An antibody that binds this face of TusB, a sulfurtransferase complex subunit from Gammaproteobacteria, has to cover nonpolar side chains interspersed with acidic and basic ones, which are costly to remove from water. The candidates below form a ranked series of Fv variants against that surface. All structures and binding effects are computational predictions, and none was measured experimentally.

The target sequence is: MSTTLHILFSAELPPALARLWSPGDSLLLAGAAVTLALRARPDGGQPATALPAPVFALAADVQARGLGERWPAGTPLLEAEDWVRLVTRHDKSLSWS

The starting Fv is: VH: QVQLQESGPGLVKPSETLSLTCTVSGFLSSIYKYHWVRQAPGKGLEWLGVITASGSTNYNTPFTSRLTISVDTSKNQFSLKLSSVTAADTAVYYCARGYNLEFDHWGQGTLVTVSS VL: EIVLTQSPDFQSVTPKEKVTITCRASQSVRNHLHWYQQKPDQSPKLLIKHLFLQASGIPSRFSGSGSGTDFTLTINSLEAEDAATYYCQQSYEFPLTFGQGTKLEIK

Co-folded model of the target and the binder:
């Protein structure tokens, strides 16, 4: 079974990502996409969009945006070295901007 | 590479307060969490609690009435105070940190013996 | 509180063989399961984080697998230096908890 690492760079979750998602896939939030883990619903509830799991975010991008104190425990932060290891654990990667 | 170092008295009398400090190389960062973990001789690891650089804490349930964790960002330190100690509190005490709630760096540990 | 139960408590193993250690959680912790190695008189060292990611500087012979409640640490070709106690730890919810440990000794 082929596995894909989905790398998202924008703060919008593409509808096609869910359609292409397969067992064994992972989601990596990079750049502006890290804000998706924090997006509140209009009424102040949970985020309006459920993210596929497992999901990870680059620590550098979270830190650059000052989001460390509010970062949710359910989305692990990775260093650049961890990104390399995550890439090697999948058969291919697909970037979304 | 970050280094963490525990310091404080190695011997504490029963009923007194155990007090330890962890000094972190560099500065305390808002992206990390800072923890205390202990290990009684010959036993497993026990998580005591966590503090953020801004001072938010969470304590393991048995310790909520006796444990205070604090942070001093000007000294790059966080500290543990455990009141009303007994022999059961004899352990090696570790400080640790990580991005999430795993522990990617640990201090050397310091043995604290509670004895008359 | 989530209880982590490791198996076995103790294992005597032969160098170059494959070793597996299991950790079972009393409820699902998803991928929030981590593994540590502790050698005598030393601090624990993070081996595997978030189910399967090797920590920095960890040899490739260490791997993690599993899902939900059942997890495995594998040492694919045991070396003498791997004699240690191994702990699993969950970070899914407070309080953070460790398994009771698995001690590996070399035959």
């Amino acid at each position: 079974m082929s596995t894909t690492l989905h790398i998202l760079f924008s703060a919008e979750l593409p509808p096609a990502l869910a359609r292409l998602w397969s067992p064994g896939d992972s989601l990596l939030l990079a750049g502006a996409a890290v804000t998706l883990a924090l997006r509140a619903r209009p009424d102040g509830g949970q985020p309006a969009t459920a993210l596929p799991a497992p999901v990870f975010a680059l620590a550098a991008d979270v830190q650059a945006r000052g989001l460390g104190e509010r970062w949710p425990a359910g989305t692990p932060l990775l260093e650049a070295e961890d990104w390399v290891r995550l890439v090697t654990r999948h058969d291919k990667s697909l970037s979304w901007s | 590479q970050v280094q963490l170092q525990e310091s404080g008295p190695g011997l504490v009398k029963p009923s007194e307060t155990l007090s330890l400090t962890c000094t972190v190389s560099g500065f305390l960062s808002s992206i990390y969490k800072y923890h205390w973990v202990r290990q009684a001789p010959g036993k497993g690891l026990e998580w005591l609690g966590v503090i953020t650089a801004s001072g938010s804490t969470n304590y393991n349930t048995p310790f909520t009435s006796r444990l205070t964790i604090s942070v001093d960002t000007s000294k790059n330190q966080f500290s543990l105070k455990l009141s009303s100690v007994t022999a059961a509190d004899t352990a090696v005490y570790y400080c640790a940190r990580g991005y999430n709630l795993e522990f990617d760096h640990w201090g050397q540990g310091t043995l604290v013996t509670v004895s008359s | 509180e989530i209880v982590l139960t490791q198996s076995p408590d103790f294992q005597s193993v032969t160098p170059k063989e494959k070793v597996t250690i299991t950790c079972r959680a009393s409820q699902s912790v998803r991928n929030h399961l981590h593994w540590y190695q502790q050698k005598p008189d030393q601090s624990p060292k993070l081996l595997i984080k978030h189910l399967f990611l090797q920590a920095s500087g960890i040899p490739s012979r260490f791997s993690g697998s599993g899902s939900g409640t059942d997890f495995t640490l594998t040492i694919n070709s045991l070396e003498a230096e791997d004699a240690a106690t191994y702990y699993c730890q969950q970070s899914y919810e407070f309080p953070l908890t460790f398994g009771q440990g698995t001690k590996l000794e070399i035959k």

Antibody residues carry the prefix HC (heavy chain) or LC (light chain), and residues without a prefix belong to TusB. Numbering is sequential along each chain and follows no antibody scheme. Each candidate is built from, and compared with, the parent sequence, meaning the best design so far.

The first candidate, LC F52Y + LC L53I, ranks lower than the starting Fv. In CDR-L2, LC Tyr52 keeps the phenylalanine's contacts with Leu86 and Arg89 and adds a hydrogen bond to Ser26. LC Ile53, however, rests against Phe56, whereas the leucine lies against Leu78, Arg85 and Leu86. The lost packing may outweigh the new bond, although neither mutation is tested alone.

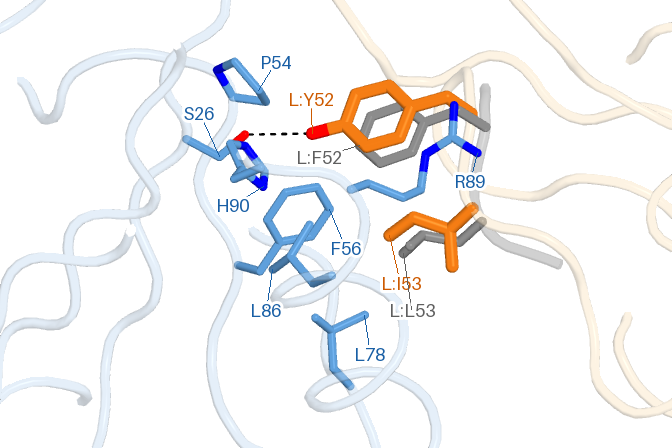
LC F52Y + LC L53I near Ser26, Phe56, Leu78, Leu86 and Arg89, with old side chains gray, new ones orange and target residues blue. These views use one predicted model apiece and draw its polar contacts as dashes; some don't hold up in repeat predictions, and the text doesn't count them.

With HC N100I, predicted affinity is far lower. The original CDR-H3 asparagine sits against Pro76 and hydrogen-bonds to the Leu77 backbone, while the isoleucine cannot be placed reliably. A branched hydrocarbon side chain cannot make that bond, which suggests that this position needs a polar group.

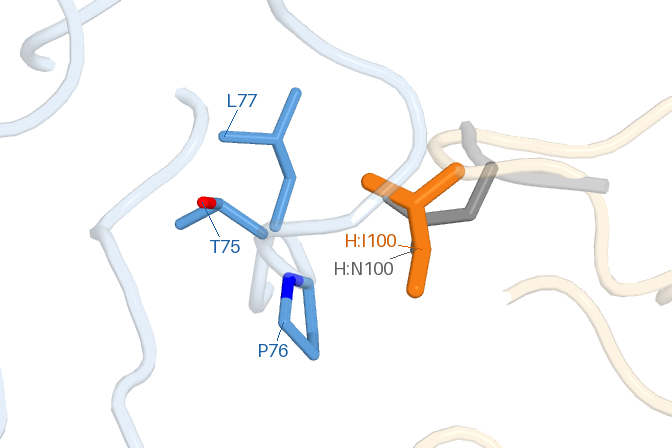
HC N100I beside Thr75, Pro76 and Leu77.

HC T52S + HC Y99L ranks higher, and both mutations enter the parent sequence. In CDR-H3, HC Leu99 retains the tyrosine's packing with Leu77 and Glu79 but not Ala59. HC position 52, in CDR-H2, only grazes Glu69 with either side chain. Elsewhere, HC Tyr32 gains a hydrogen bond to Glu79 and HC Ser30 loses contact with Glu69. The smaller leucine may let neighboring residues settle better, but the gain can be assigned only to the pair.

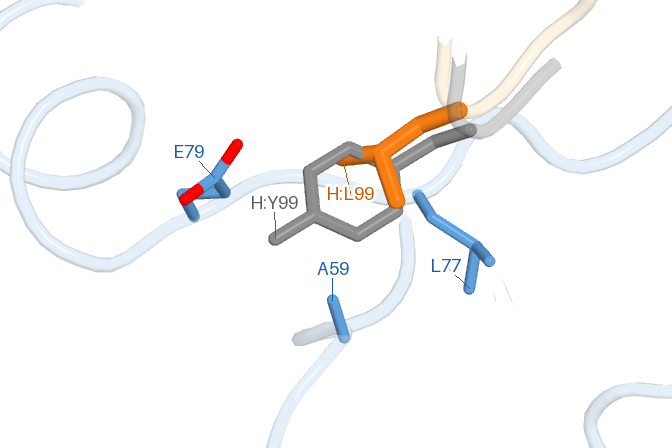
HC Y99L with Ala59, Leu77 and Glu79.

HC Y32N leaves predicted affinity about the same and is not retained. The shorter CDR-H1 side chain gives up the Glu79 hydrogen bond and finds no lasting partner, and the bond from HC Ser29 to Gln63 also disappears. Neither bond therefore seems essential.

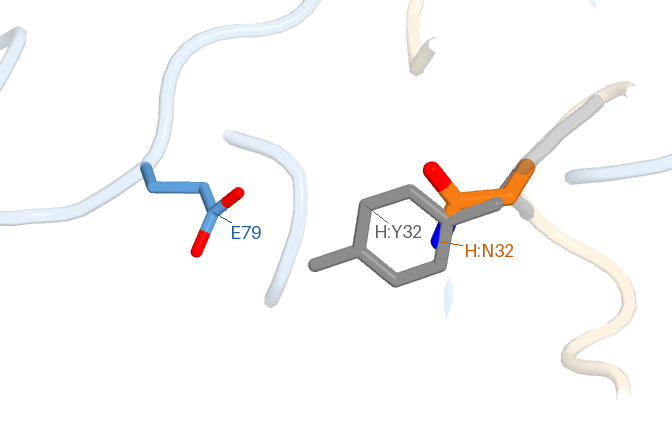
HC Y32N and the target's Glu79.

HC N100S is expected to enhance affinity and is carried forward. Serine preserves the hydrogen bond to the Leu77 backbone and the contact with Pro76, while shedding the packing that asparagine makes with Leu77 in the parent sequence. LC Arg30 also gains a bond to the Gly74 backbone. Taken with the isoleucine result, this suggests a confined site where a small polar group reaches the main chain most comfortably.

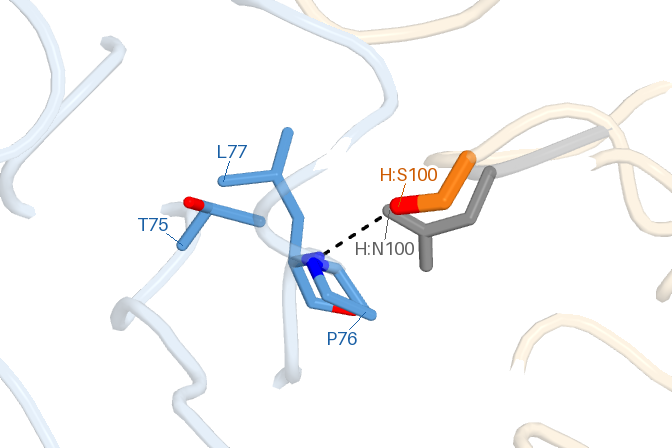
HC N100S beside Thr75, Pro76 and Leu77.

The candidate LC Q54L ranks level with the parent sequence, which is kept. Glutamine and leucine both merely brush Arg85, so the polarity of this CDR-L2 side chain probably matters little.

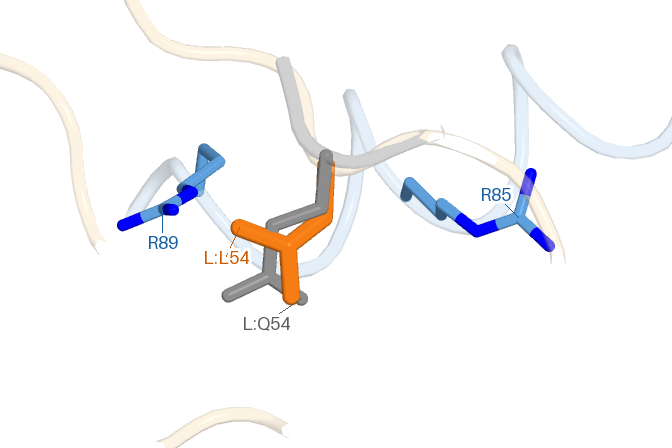
LC Q54L near Arg85 and Arg89.

For LC H50F, predicted affinity is essentially unchanged, and histidine stays. Either ring in this CDR-L2 position lies against Phe56 and Pro76, consistent with shape mattering more than polarity. HC Leu99 gains contact with Leu78, while LC Phe52 leaves Phe56, and hydrogen bonds are lost from HC Ser52 to Glu69 and from LC Arg30 to Gly74.

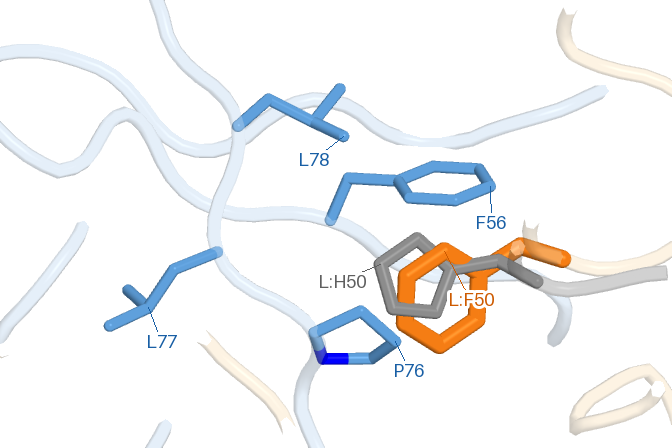
LC H50F with Phe56, Pro76, Leu77 and Leu78.

LC K49E + LC L53I is expected to reduce affinity sharply. The framework lysine forms a salt bridge with Asp82, and glutamate replaces it with a close pair of negative charges. LC Ile53 keeps Phe56, Leu78 and Leu86 but loses Arg85, and HC Ser54 loses its backbone bond to Glu69. A new salt bridge from HC Arg97 to Glu79 and contact between HC Leu99 and Leu78 do not compensate. Repulsion is a plausible cause, though LC L53I may share responsibility.

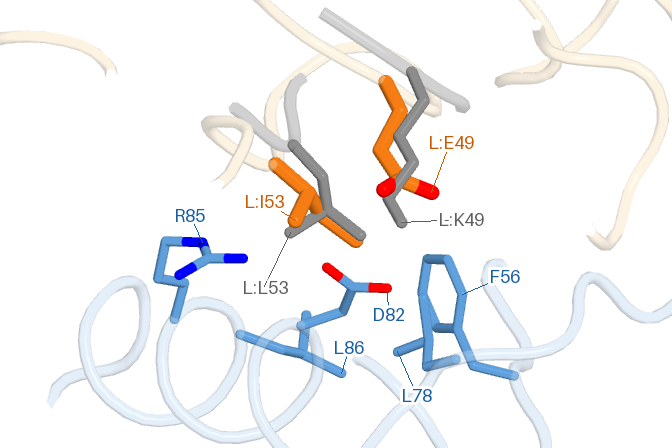
LC K49E + LC L53I with Phe56, Leu78, Asp82, Arg85 and Leu86.

HC S54G + LC Q54L makes no clear difference to the ranking, and neither mutation is kept. In CDR-H2, glycine loses the serine's side-chain bond and packing with Glu69 but still bonds to it through the backbone. LC Leu54 gains a backbone hydrogen bond to Arg85, HC Ser30 meets Gly68, and LC Arg30 releases Gly74. These changes may offset one another or simply be small.

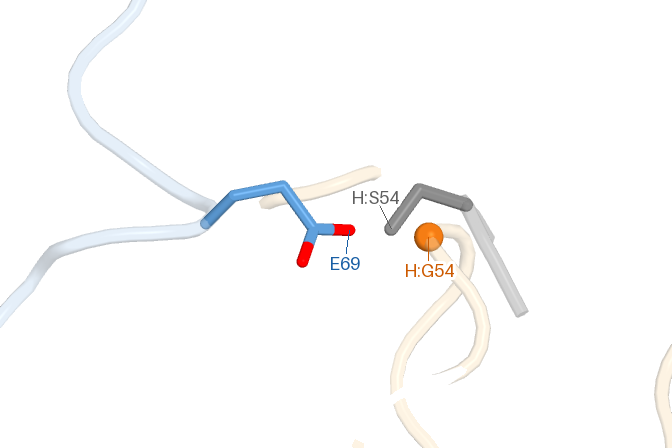
HC S54G next to Glu69.

Predicted affinity is higher with LC N31Y, which joins the parent sequence. The CDR-L1 asparagine only skims Pro54, Phe56 and Pro76, whereas tyrosine packs against them and hydrogen-bonds to the Val55 backbone. The ring probably fills an underused nonpolar patch while its hydroxyl satisfies a main-chain group. Alongside this, HC Leu99 gains Leu78 and LC Arg30 loses its bond to Gly74.

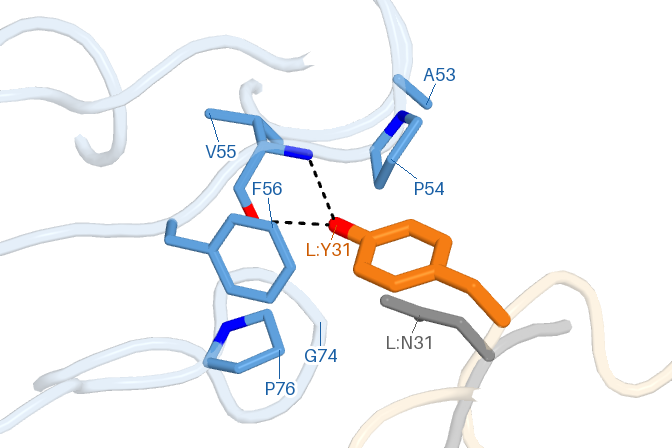
LC N31Y with Pro54, Val55, Phe56 and Pro76.

On its own, HC S54G ranks about the same as the parent sequence, so serine remains. Again only the backbone bond to Glu69 survives at this position, and HC Ser30 shifts from Glu69 to Gly68. The serine hydroxyl appears dispensable, perhaps because water serves the carboxylate equally well.

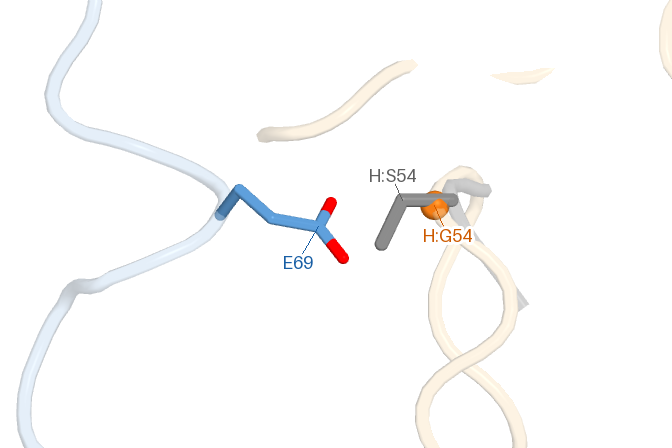
HC S54G and the target's Glu69.

LC K49Y ranks lower. Tyrosine touches and hydrogen-bonds to Asp82, but the salt bridge is gone. LC Leu53 also exchanges Arg85 for Phe56, and LC Phe52 gains Pro54. This single mutation supports the inference that Asp82 prefers a positive partner to a neutral one, in keeping with the earlier glutamate candidate.

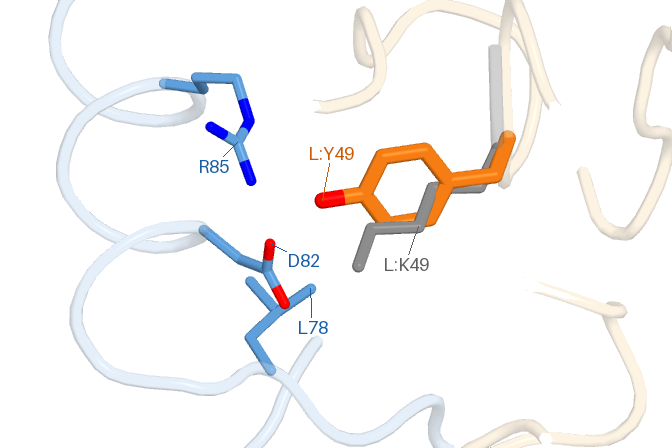
LC K49Y near Leu78, Asp82 and Arg85.

HC S30D is expected to have little effect on affinity and is set aside. The CDR-H1 serine rests against Glu69, while aspartate makes only glancing contact with Gln63, Gly68 and Glu69. HC Ser54 also loses its backbone bond to Glu69. The added charge may be tolerated because it stays largely in solvent.

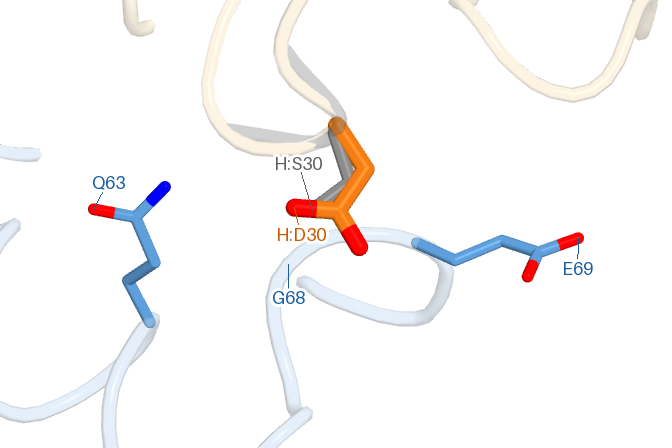
HC S30D near Gln63, Gly68 and Glu69.

With LC R30G + LC H50Y, the ranking holds steady and the parent sequence stands. Glycine removes only a marginal contact between the CDR-L1 arginine and Ala53. LC Tyr50 covers Phe56 and Pro76, as histidine and phenylalanine do. LC Tyr31 gains Ala53 and HC Ser100 loses Pro76, with no evident net effect.

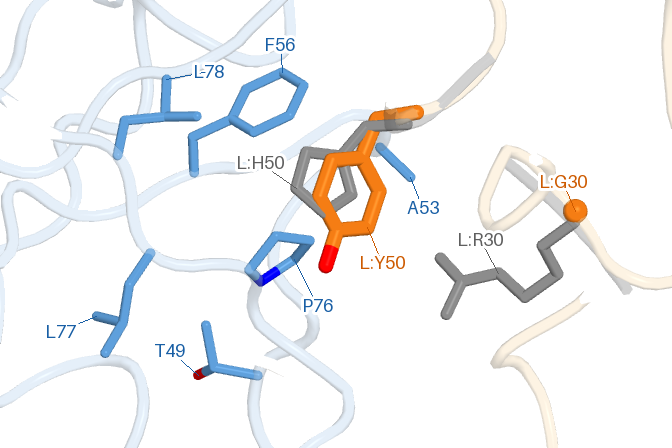
LC R30G + LC H50Y with Ala53, Phe56, Pro76 and Leu78.

The reversion HC S52T gives similar predicted affinity, and serine is retained. In this parent sequence HC Ser52 hydrogen-bonds to Glu69, which threonine hardly reaches, and the mutation also costs HC Ser54 its backbone bond and packing there. This tolerance hints that HC Y99L drove the earlier paired gain, although the background has since changed.

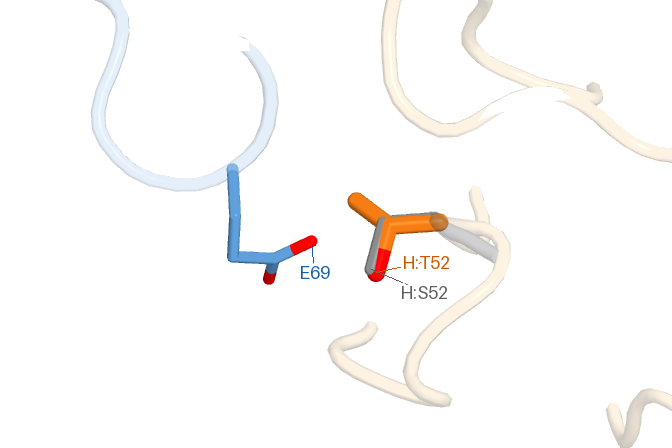
HC S52T next to Glu69.

HC D104S + LC Q54L ranks on a par with the parent sequence and is not adopted. Serine removes a CDR-H3 negative charge close to Glu79 and makes no stable contact itself. LC Leu54 loses the backbone bond to Arg85 that the glutamine now makes. HC Ile31 withdraws from Val62 and Leu77, while LC Phe52 gains Pro54. Any relief of repulsion is presumably small or cancelled by the losses.

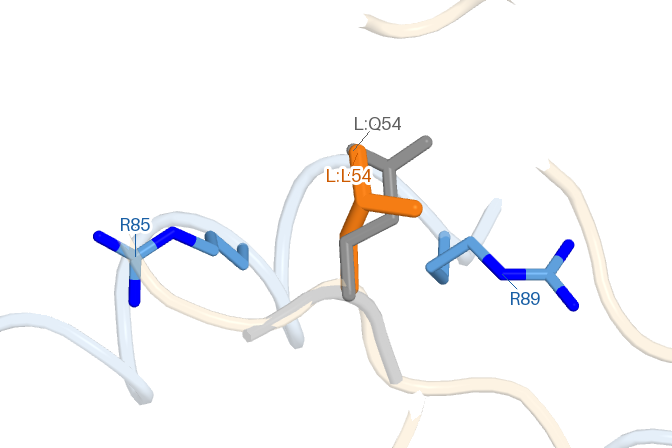
LC Q54L with Arg85 and Arg89.

For HC A53K + HC S54Y, predicted affinity is about unchanged, and neither mutation is carried forward. The CDR-H2 alanine scarcely meets Glu69, and lysine finds no steady partner despite its complementary charge. HC Tyr54 lies against Glu69 without the serine's hydrogen bonds. HC Ser29, HC Ser30 and HC Ile31 also lose Gln63, Glu69 and Val62, respectively. The contacts do not explain why these losses cost so little.

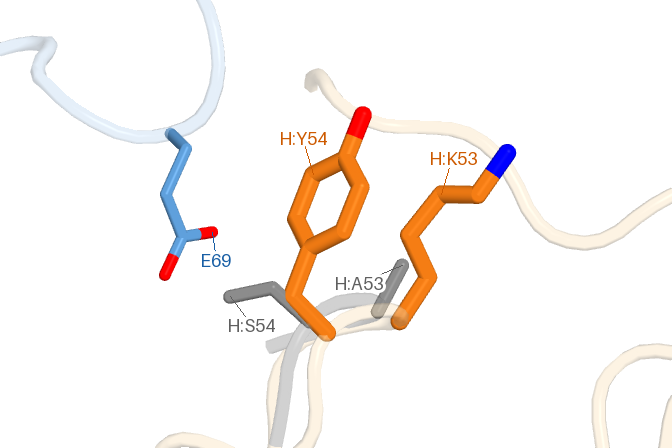
HC A53K + HC S54Y near Glu69.

The best design carries HC T52S + HC Y99L + HC N100S + LC N31Y. It ranks far higher than the starting Fv, and its interface is predicted with confidence.

Its sequence is: VH: QVQLQESGPGLVKPSETLSLTCTVSGFLSSIYKYHWVRQAPGKGLEWLGVISASGSTNYNTPFTSRLTISVDTSKNQFSLKLSSVTAADTAVYYCARGLSLEFDHWGQGTLVTVSS VL: EIVLTQSPDFQSVTPKEKVTITCRASQSVRYHLHWYQQKPDQSPKLLIKHLFLQASGIPSRFSGSGSGTDFTLTINSLEAEDAATYYCQQSYEFPLTFGQGTKLEIK

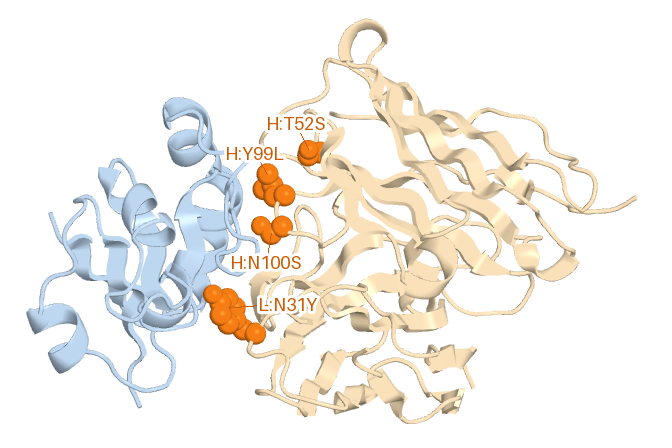
The final complex, with TusB pale blue, the Fv pale orange and side chains that differ from the start as orange spheres.

The predictions favor a binder that covers the nonpolar surface around Phe56, Pro76, Leu77 and Leu78 while hydrogen-bonding to the nearby backbone. That means tyrosine at LC 31, a small polar side chain at HC 100 and probably leucine at HC 99. LC 50 accepts histidine, phenylalanine or tyrosine. On the adjacent helix, the predictions favor a positive charge at LC 49 opposite Asp82 and, less certainly, phenylalanine at LC 52 and leucine at LC 53 against Leu86. The heavy-chain positions around Glu69 tolerate change but show no clear benefit from it. The changes to avoid are a branched hydrophobic residue at HC 100, loss or reversal of the LC 49 charge and possibly isoleucine at LC 53, which appears only in paired candidates that rank lower.